Researcher: How does a nanobody cover exposed hydrophobic side chains on helices while also accommodating the charged and polar loops beside them? That is the problem posed by this site on an HPr domain-containing protein from Spirochaetaceae.

The target, possibly one domain of the full protein, is: MEKTSAIIHNEKGIHVRPSGLIFKAIMGYSGTIIVTKDGVDTEINDIISILTLGLGHNCQIEISVNGENEKEMIGILKGLFEKSYEFEEQ

The starting nanobody, numbered sequentially rather than by an antibody scheme, is: QVQLQESGGGLVQAGGSLRLSCAASGSSISSSAVGWYRQAPGKQREFVAISDSRYSLEAGSVKGRFTISRDNAKNTVYLQMNSLEPEDTAVYYCNVLRGNRLYWGQGTQVTVSA

In silico complex, binder last:
Amino acid sequence: MEKTSAIIHNEKGIHVRPSGLIFKAIMGYSGTIIVTKDGVDTEINDIISILTLGLGHNCQIEISVNGENEKEMIGILKGLFEKSYEFEEQ
Amino acid sequence: QVQLQESGGGLVQAGGSLRLSCAASGSSISSSAVGWYRQAPGKQREFVAISDSRYSLEAGSVKGRFTISRDNAKNTVYLQMNSLEPEDTAVYYCNVLRGNRLYWGQGTQVTVSA
């Protein structure tokens, strides 16, 4: 099991586009991914579970990954949660 | 506060098309994420498509065949389903995310015959 923290840098938070990219990255992963926000654990396994976290700018979360290639997966997830998306769109 | 009503389901032959509607009342959904999910008998509910005011995403299993769209003047989101296959048979639900709360419609049955 790997754990890391992440801070949401995107000014608009984790809306449909960032959530879609995170969902595409986890699609087909056989392990378990849990995001902890304010002490509440949520398993993320589809785009709606990501969106309902309500992750806004500067929100801090913990990411837990348990499964095959968990080190690679957690690194990808940290990058995607922390990425600033507005500048790449414009 | 917001209420959702799906429509447009029915029986269709394989290769055919249907357009589902998700009409919202009580509140505007123009700034909200609205999604489509489906559930076949004995299976878990599965993501189909989602849209907000700027972006949309379709599940890989339906990409190229299904398209989500919206008409904000009618407070309605659509799912255009083309090249339907028997495996698409399911109850289709729409949902909307408002204030970090998820509101669901009651569902519409889609049956695709061989």

Modeller: All the structures and binding effects here are computed, not measured. At the start, the binder's framework and CDR3 lie against the target's Phe23, Ile47, Ile48 and Leu51, while CDR2 reaches the stretch from Lys12 to Gly20.

Researcher: Binder Asp52, in CDR2, rests against target Val16. What does D52N do?

Modeller: It ranks far worse than the starting design, and no reliable pose emerges. Asparagine is nearly the same size, so the lost charge or altered hydrogen bonding may be responsible.

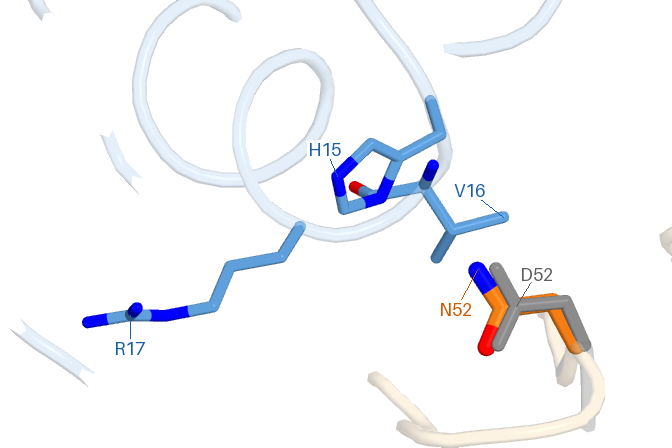
D52N laid onto the earlier pose near His15, Val16 and Arg17, with the old side chain gray, the new one orange and target residues blue. Only one of the repeated predictions is pictured each time, with dashes for its possible hydrogen bonds; the text follows the consensus of the predictions, so the two can differ.

Researcher: Also in CDR2, Ile50 contacts target Ile47. How does I50T fare?

Modeller: Predicted affinity is lower, and the binder's placement becomes uncertain. A smaller, more polar side chain probably covers this hydrophobic surface less well.

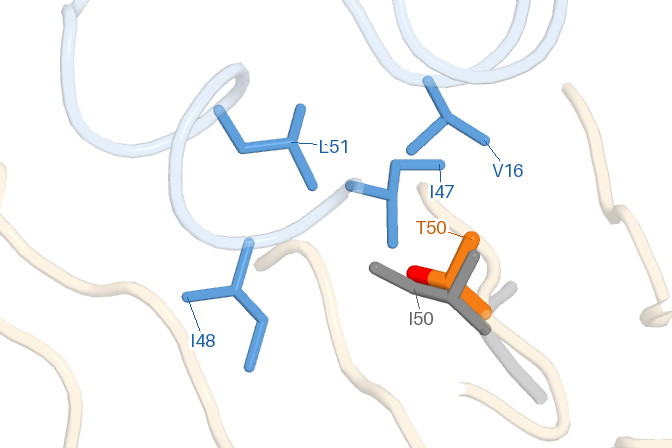
I50T with target Val16, Ile47, Ile48 and Leu51.

Researcher: What about D52R, reversing the charge next to target Val16?

Modeller: That mutant is a much poorer predicted binder, with no dependable pose. A long cation plausibly fits badly so near target Arg17.

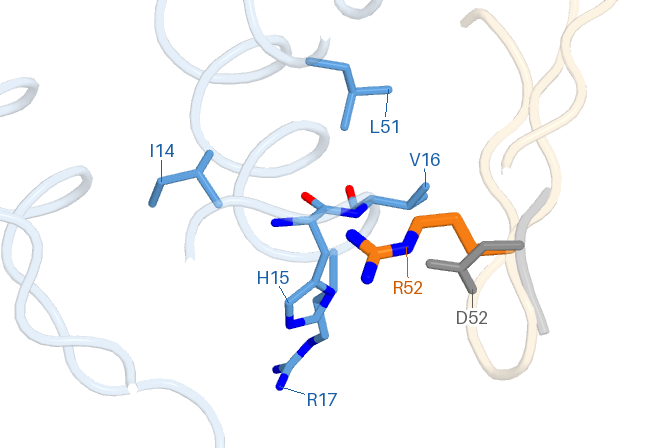
D52R laid onto the earlier pose near target His15, Val16 and Arg17.

Researcher: Asn95 in CDR3 only grazes target Ile48. And N95R?

Modeller: It ranks worse, so the starting design remains the current lead. There is no trustworthy pose to inspect, but arginine may be too bulky at the edge of the hydrophobic contact.

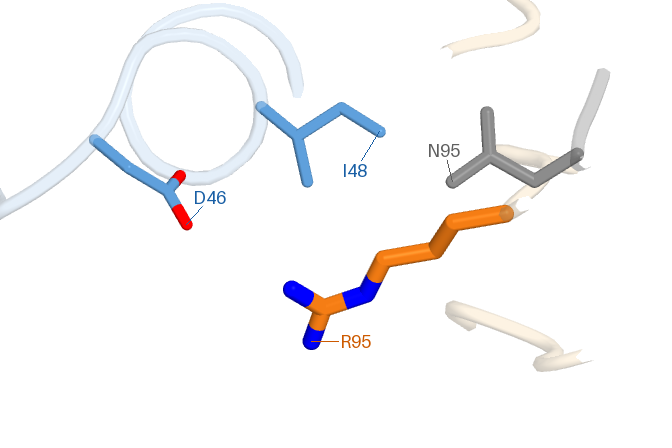
N95R with target Asp46 and Ile48.

Researcher: Leu97 in CDR3 lies against target Leu51. What happens with L97I?

Modeller: Predicted affinity is much higher, and this becomes the current lead. Ile97 reaches target Ile48 and Thr52 as well as Leu51, suggesting that branching closer to the backbone fits this helix better. Elsewhere, binder Asp52 gains a hydrogen bond to the Val16 backbone, Trp104 meets Ile48, and Arg54 meets Lys12. Binder Tyr55 and Leu57 lose their packing against Glu89 and Gly20, respectively.

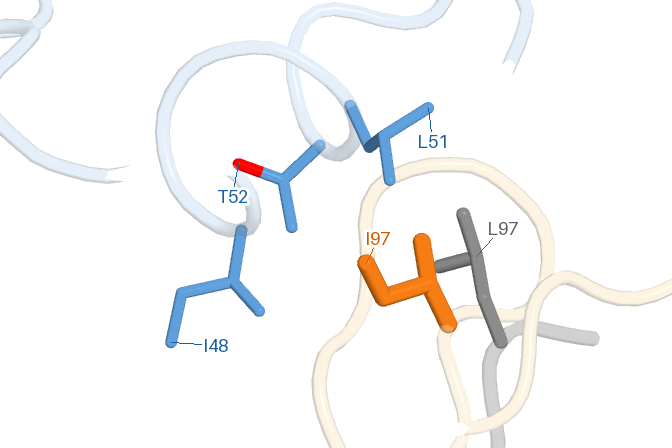
L97I with target Ile48, Leu51 and Thr52.

Researcher: So Asp52 now both touches and hydrogen-bonds to target Val16. How does D52F compare?

Modeller: It is computed to be strongly unfavorable, and the complex has no convincing arrangement. A phenyl ring cannot make that hydrogen bond and may crowd the backbone.

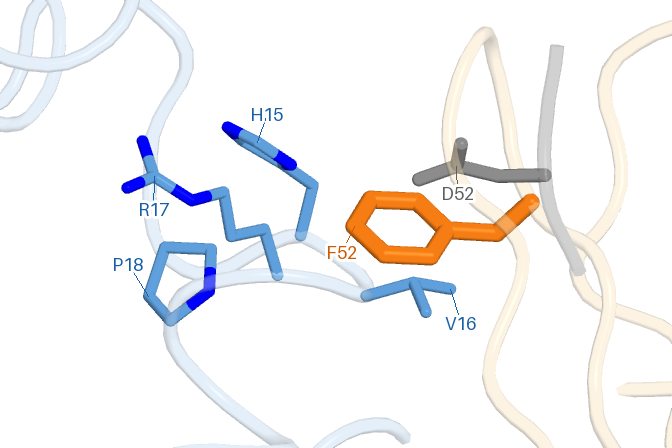
D52F laid onto the earlier pose near target His15, Val16, Arg17 and Pro18.

Researcher: Asn95 still just brushes target Ile48. What does N95T give?

Modeller: A better predicted binder, which takes over as the current lead. Thr95 has no persistent target contact, so the interface doesn't explain the gain. Compact, beta-branched threonine might support the strand leading into CDR3 better than asparagine or arginine does.

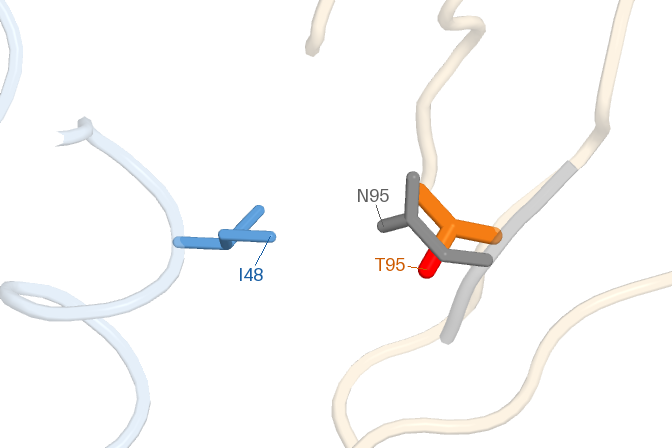
N95T with target Ile48.

Researcher: And D52S, putting a small hydroxyl where aspartate bonds to the target's Val16 backbone?

Modeller: That is predicted to weaken binding greatly, leaving the pose unresolved. Serine is shorter and neutral, so being small and polar is apparently not enough.

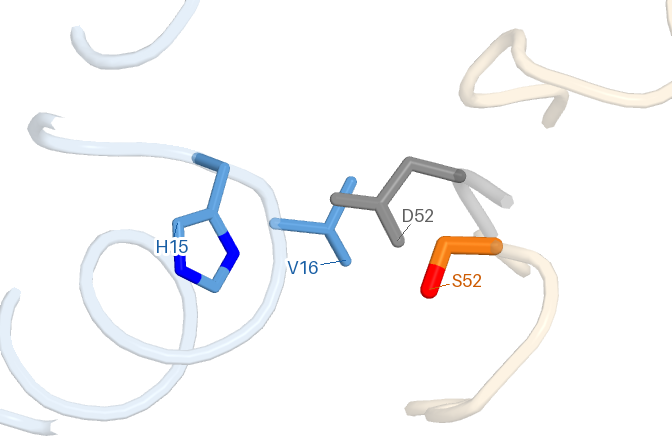
D52S with target His15 and Val16.

Researcher: Tyr55 in CDR2 now leans on target Val16 and Arg17. How does Y55E do?

Modeller: It ranks worse. Glu55 keeps both contacts and adds hydrogen bonds to His15 and the Arg17 backbone, so the contacts don't account for the decline. The cost of stripping water from a carboxylate here may outweigh those bonds.

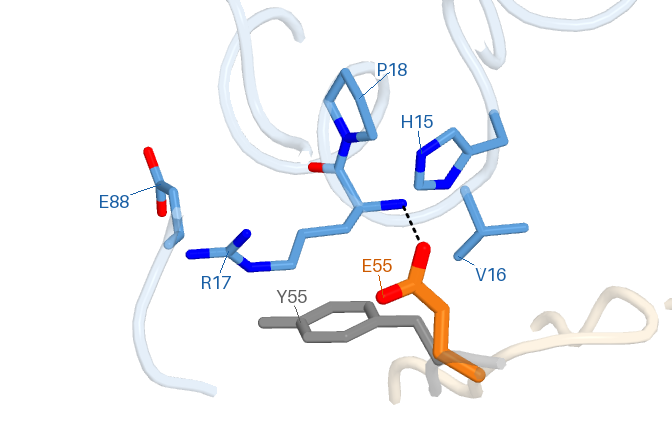
Y55E with target His15, Val16, Arg17, Pro18 and Glu88.

Researcher: Ala33 in CDR1 lightly touches target Val16 and Leu51. What about A33P?

Modeller: Predicted affinity is about the same, and Ala33 stays. Proline makes the same faint contacts, which suggests room for either small nonpolar residue.

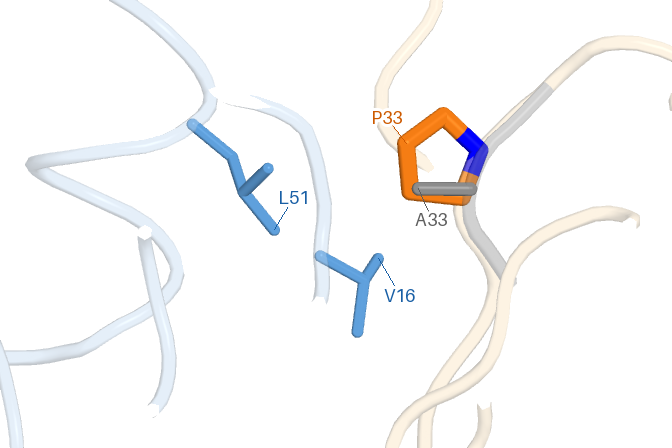
A33P with target Val16 and Leu51.

Researcher: D52L swaps the aspartate bonded to target Val16 for a similarly shaped hydrocarbon. What follows?

Modeller: The mutant ranks far below the current lead. The binder shifts, placing Leu52 against target Gly20, Leu57 against Phe23 and Lys24, and Arg54 near the like-charged Arg17. Binder Tyr37, Phe47 and Ile50 lose their packing on Asp46, Ile47 and Leu51, respectively. The aspartate's hydrogen bond seems to help hold the whole interface in register.

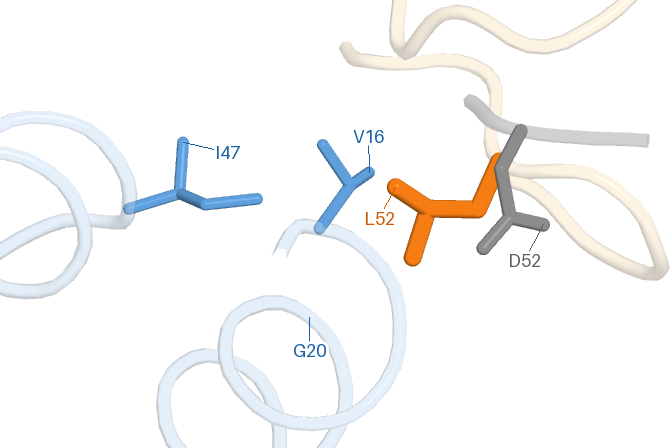
D52L with target Val16, Gly20 and Ile47, the old binder laid onto the new pose.

Researcher: Suppose D52L, at that same Val16 contact, comes with L102F in CDR3, where leucine touches target Ile48.

Modeller: Together they are computed to be highly unfavorable. Phe102 spans target Ile47, Ile48 and Leu51, but the pose shifts again. Leu52 moves to Gly20, binder Tyr37 loses its hydrogen bond to Asp46, and Phe47 leaves Ile47. D52L alone suffices for a large predicted loss, so the value of L102F by itself is unknown.

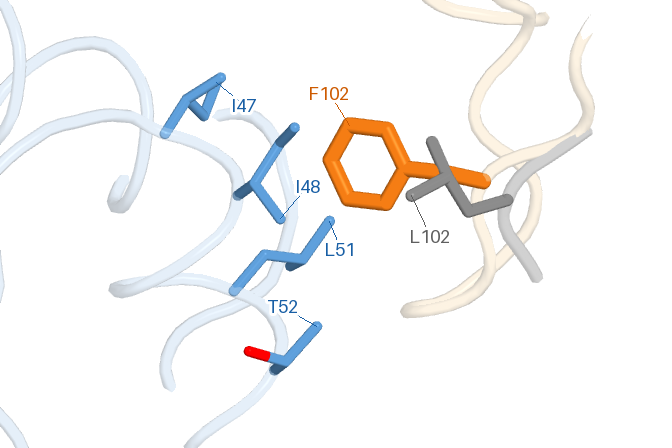
L102F with target Ile47, Ile48, Leu51 and Thr52, the old binder laid onto the new pose.

Researcher: Arg54 in CDR2 sits close to another positive charge, target Lys12. What does R54N change?

Modeller: The ranking hardly moves, so it isn't kept. Asn54 makes only glancing contact with Lys12. Any relief from repulsion appears small, or is offset by lost contact.

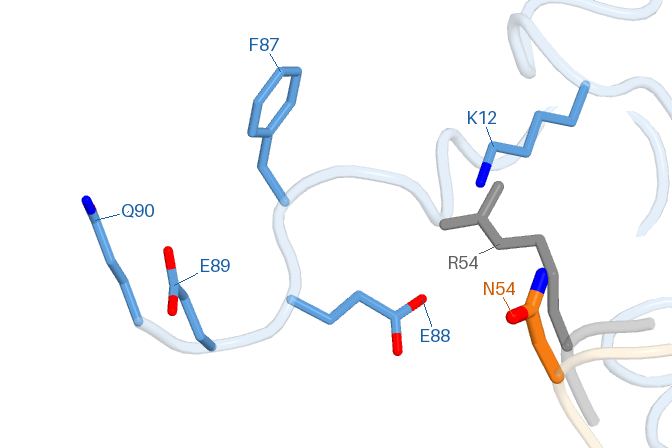
R54N with target Lys12, Phe87, Glu88, Glu89 and Gln90.

Researcher: And R54A, trimming that arginine beside target Lys12 to a methyl group?

Modeller: Predicted affinity is essentially unchanged, and the current lead stands. Ala54 has no lasting target contact, implying that the arginine contributes little overall.

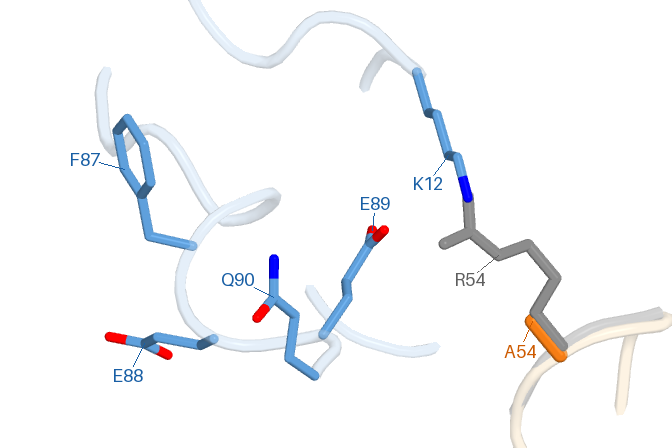
R54A with target Lys12, Phe87, Glu88, Glu89 and Gln90.

Researcher: Now combine R54A, near target Lys12, with L57G in CDR2, where leucine only skims target Gly20 and Ile47.

Modeller: The pair makes a far poorer predicted binder, without a credible pose. Since R54A alone is neutral, the loss points to L57G, at least in this combination. Leucine's light contacts don't explain so large an effect, but glycine may loosen the loop.

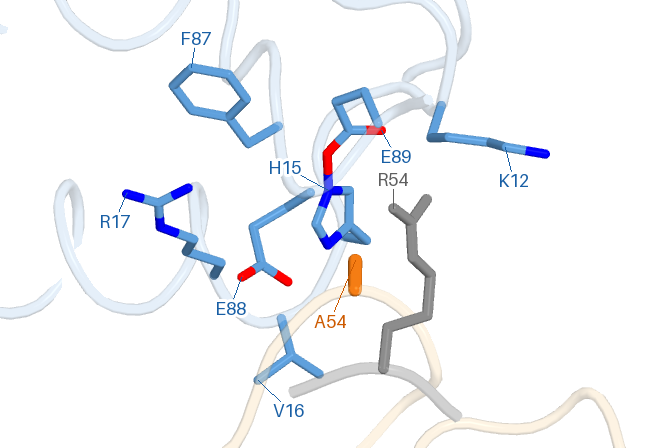
R54A laid onto the earlier pose near target Lys12, His15, Val16 and Arg17.

Researcher: What about R54D with Y55G, replacing both the arginine near target Lys12 and the tyrosine on Val16 and Arg17?

Modeller: This is predicted to strengthen binding, and it becomes the current lead. Asp54 forms salt bridges with Lys12 and Arg17, packs against and hydrogen-bonds to His15, and makes a backbone hydrogen bond with Arg17. Gly55 barely reaches the target, while binder Ile50 and Leu57 gain contact with Val16, and Ser56 makes a backbone hydrogen bond with Gln90. Neutral residues at 54 change little, so an acid may supply attraction they lack, and glycine may let the loop bring it into place. Neither replacement appears alone, so the credit can't be divided.

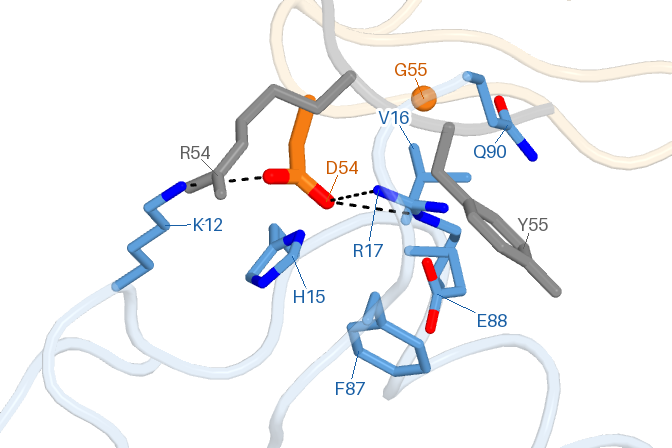
R54D and Y55G with target Lys12, His15, Val16, Arg17 and Gln90.

Researcher: Which design comes out best overall?

Modeller: The one carrying L97I, N95T, R54D and Y55G. It ranks far better than the start, and its interface is predicted with confidence.

Its sequence is: QVQLQESGGGLVQAGGSLRLSCAASGSSISSSAVGWYRQAPGKQREFVAISDSDGSLEAGSVKGRFTISRDNAKNTVYLQMNSLEPEDTAVYYCTVIRGNRLYWGQGTQVTVSA

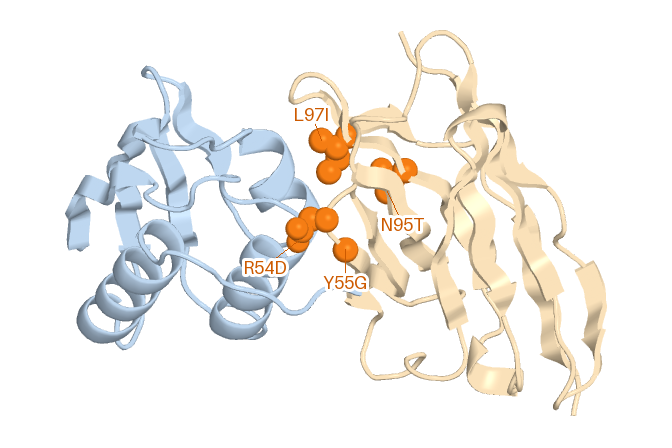
The final complex, with the target pale blue, the binder pale orange and side chains that differ from the start as orange spheres.

Researcher: What does this target want from a binder?

Modeller: The predictions favor hydrophobic cover on the helices and well-placed acids beside them. Binder Ile97 fits target Ile48, Leu51 and Thr52, with Tyr37, Leu102 and Trp104 also surrounding Ile48, and Tyr37 hydrogen-bonding to Asp46. Binder Phe47 covers Ile47, Ile50 covers Val16 and Leu51, and Leu57 lies against Val16 and Arg17.

On the polar side, they favor Asp52 at the target's Val16 backbone, and Asp54, paired with Gly55, between target Lys12, His15 and Arg17. Compact threonine suits binder position 95. They argue against replacing Asp52, even with asparagine, and against threonine at 50, arginine at 95, glutamate at 55 and probably glycine at 57.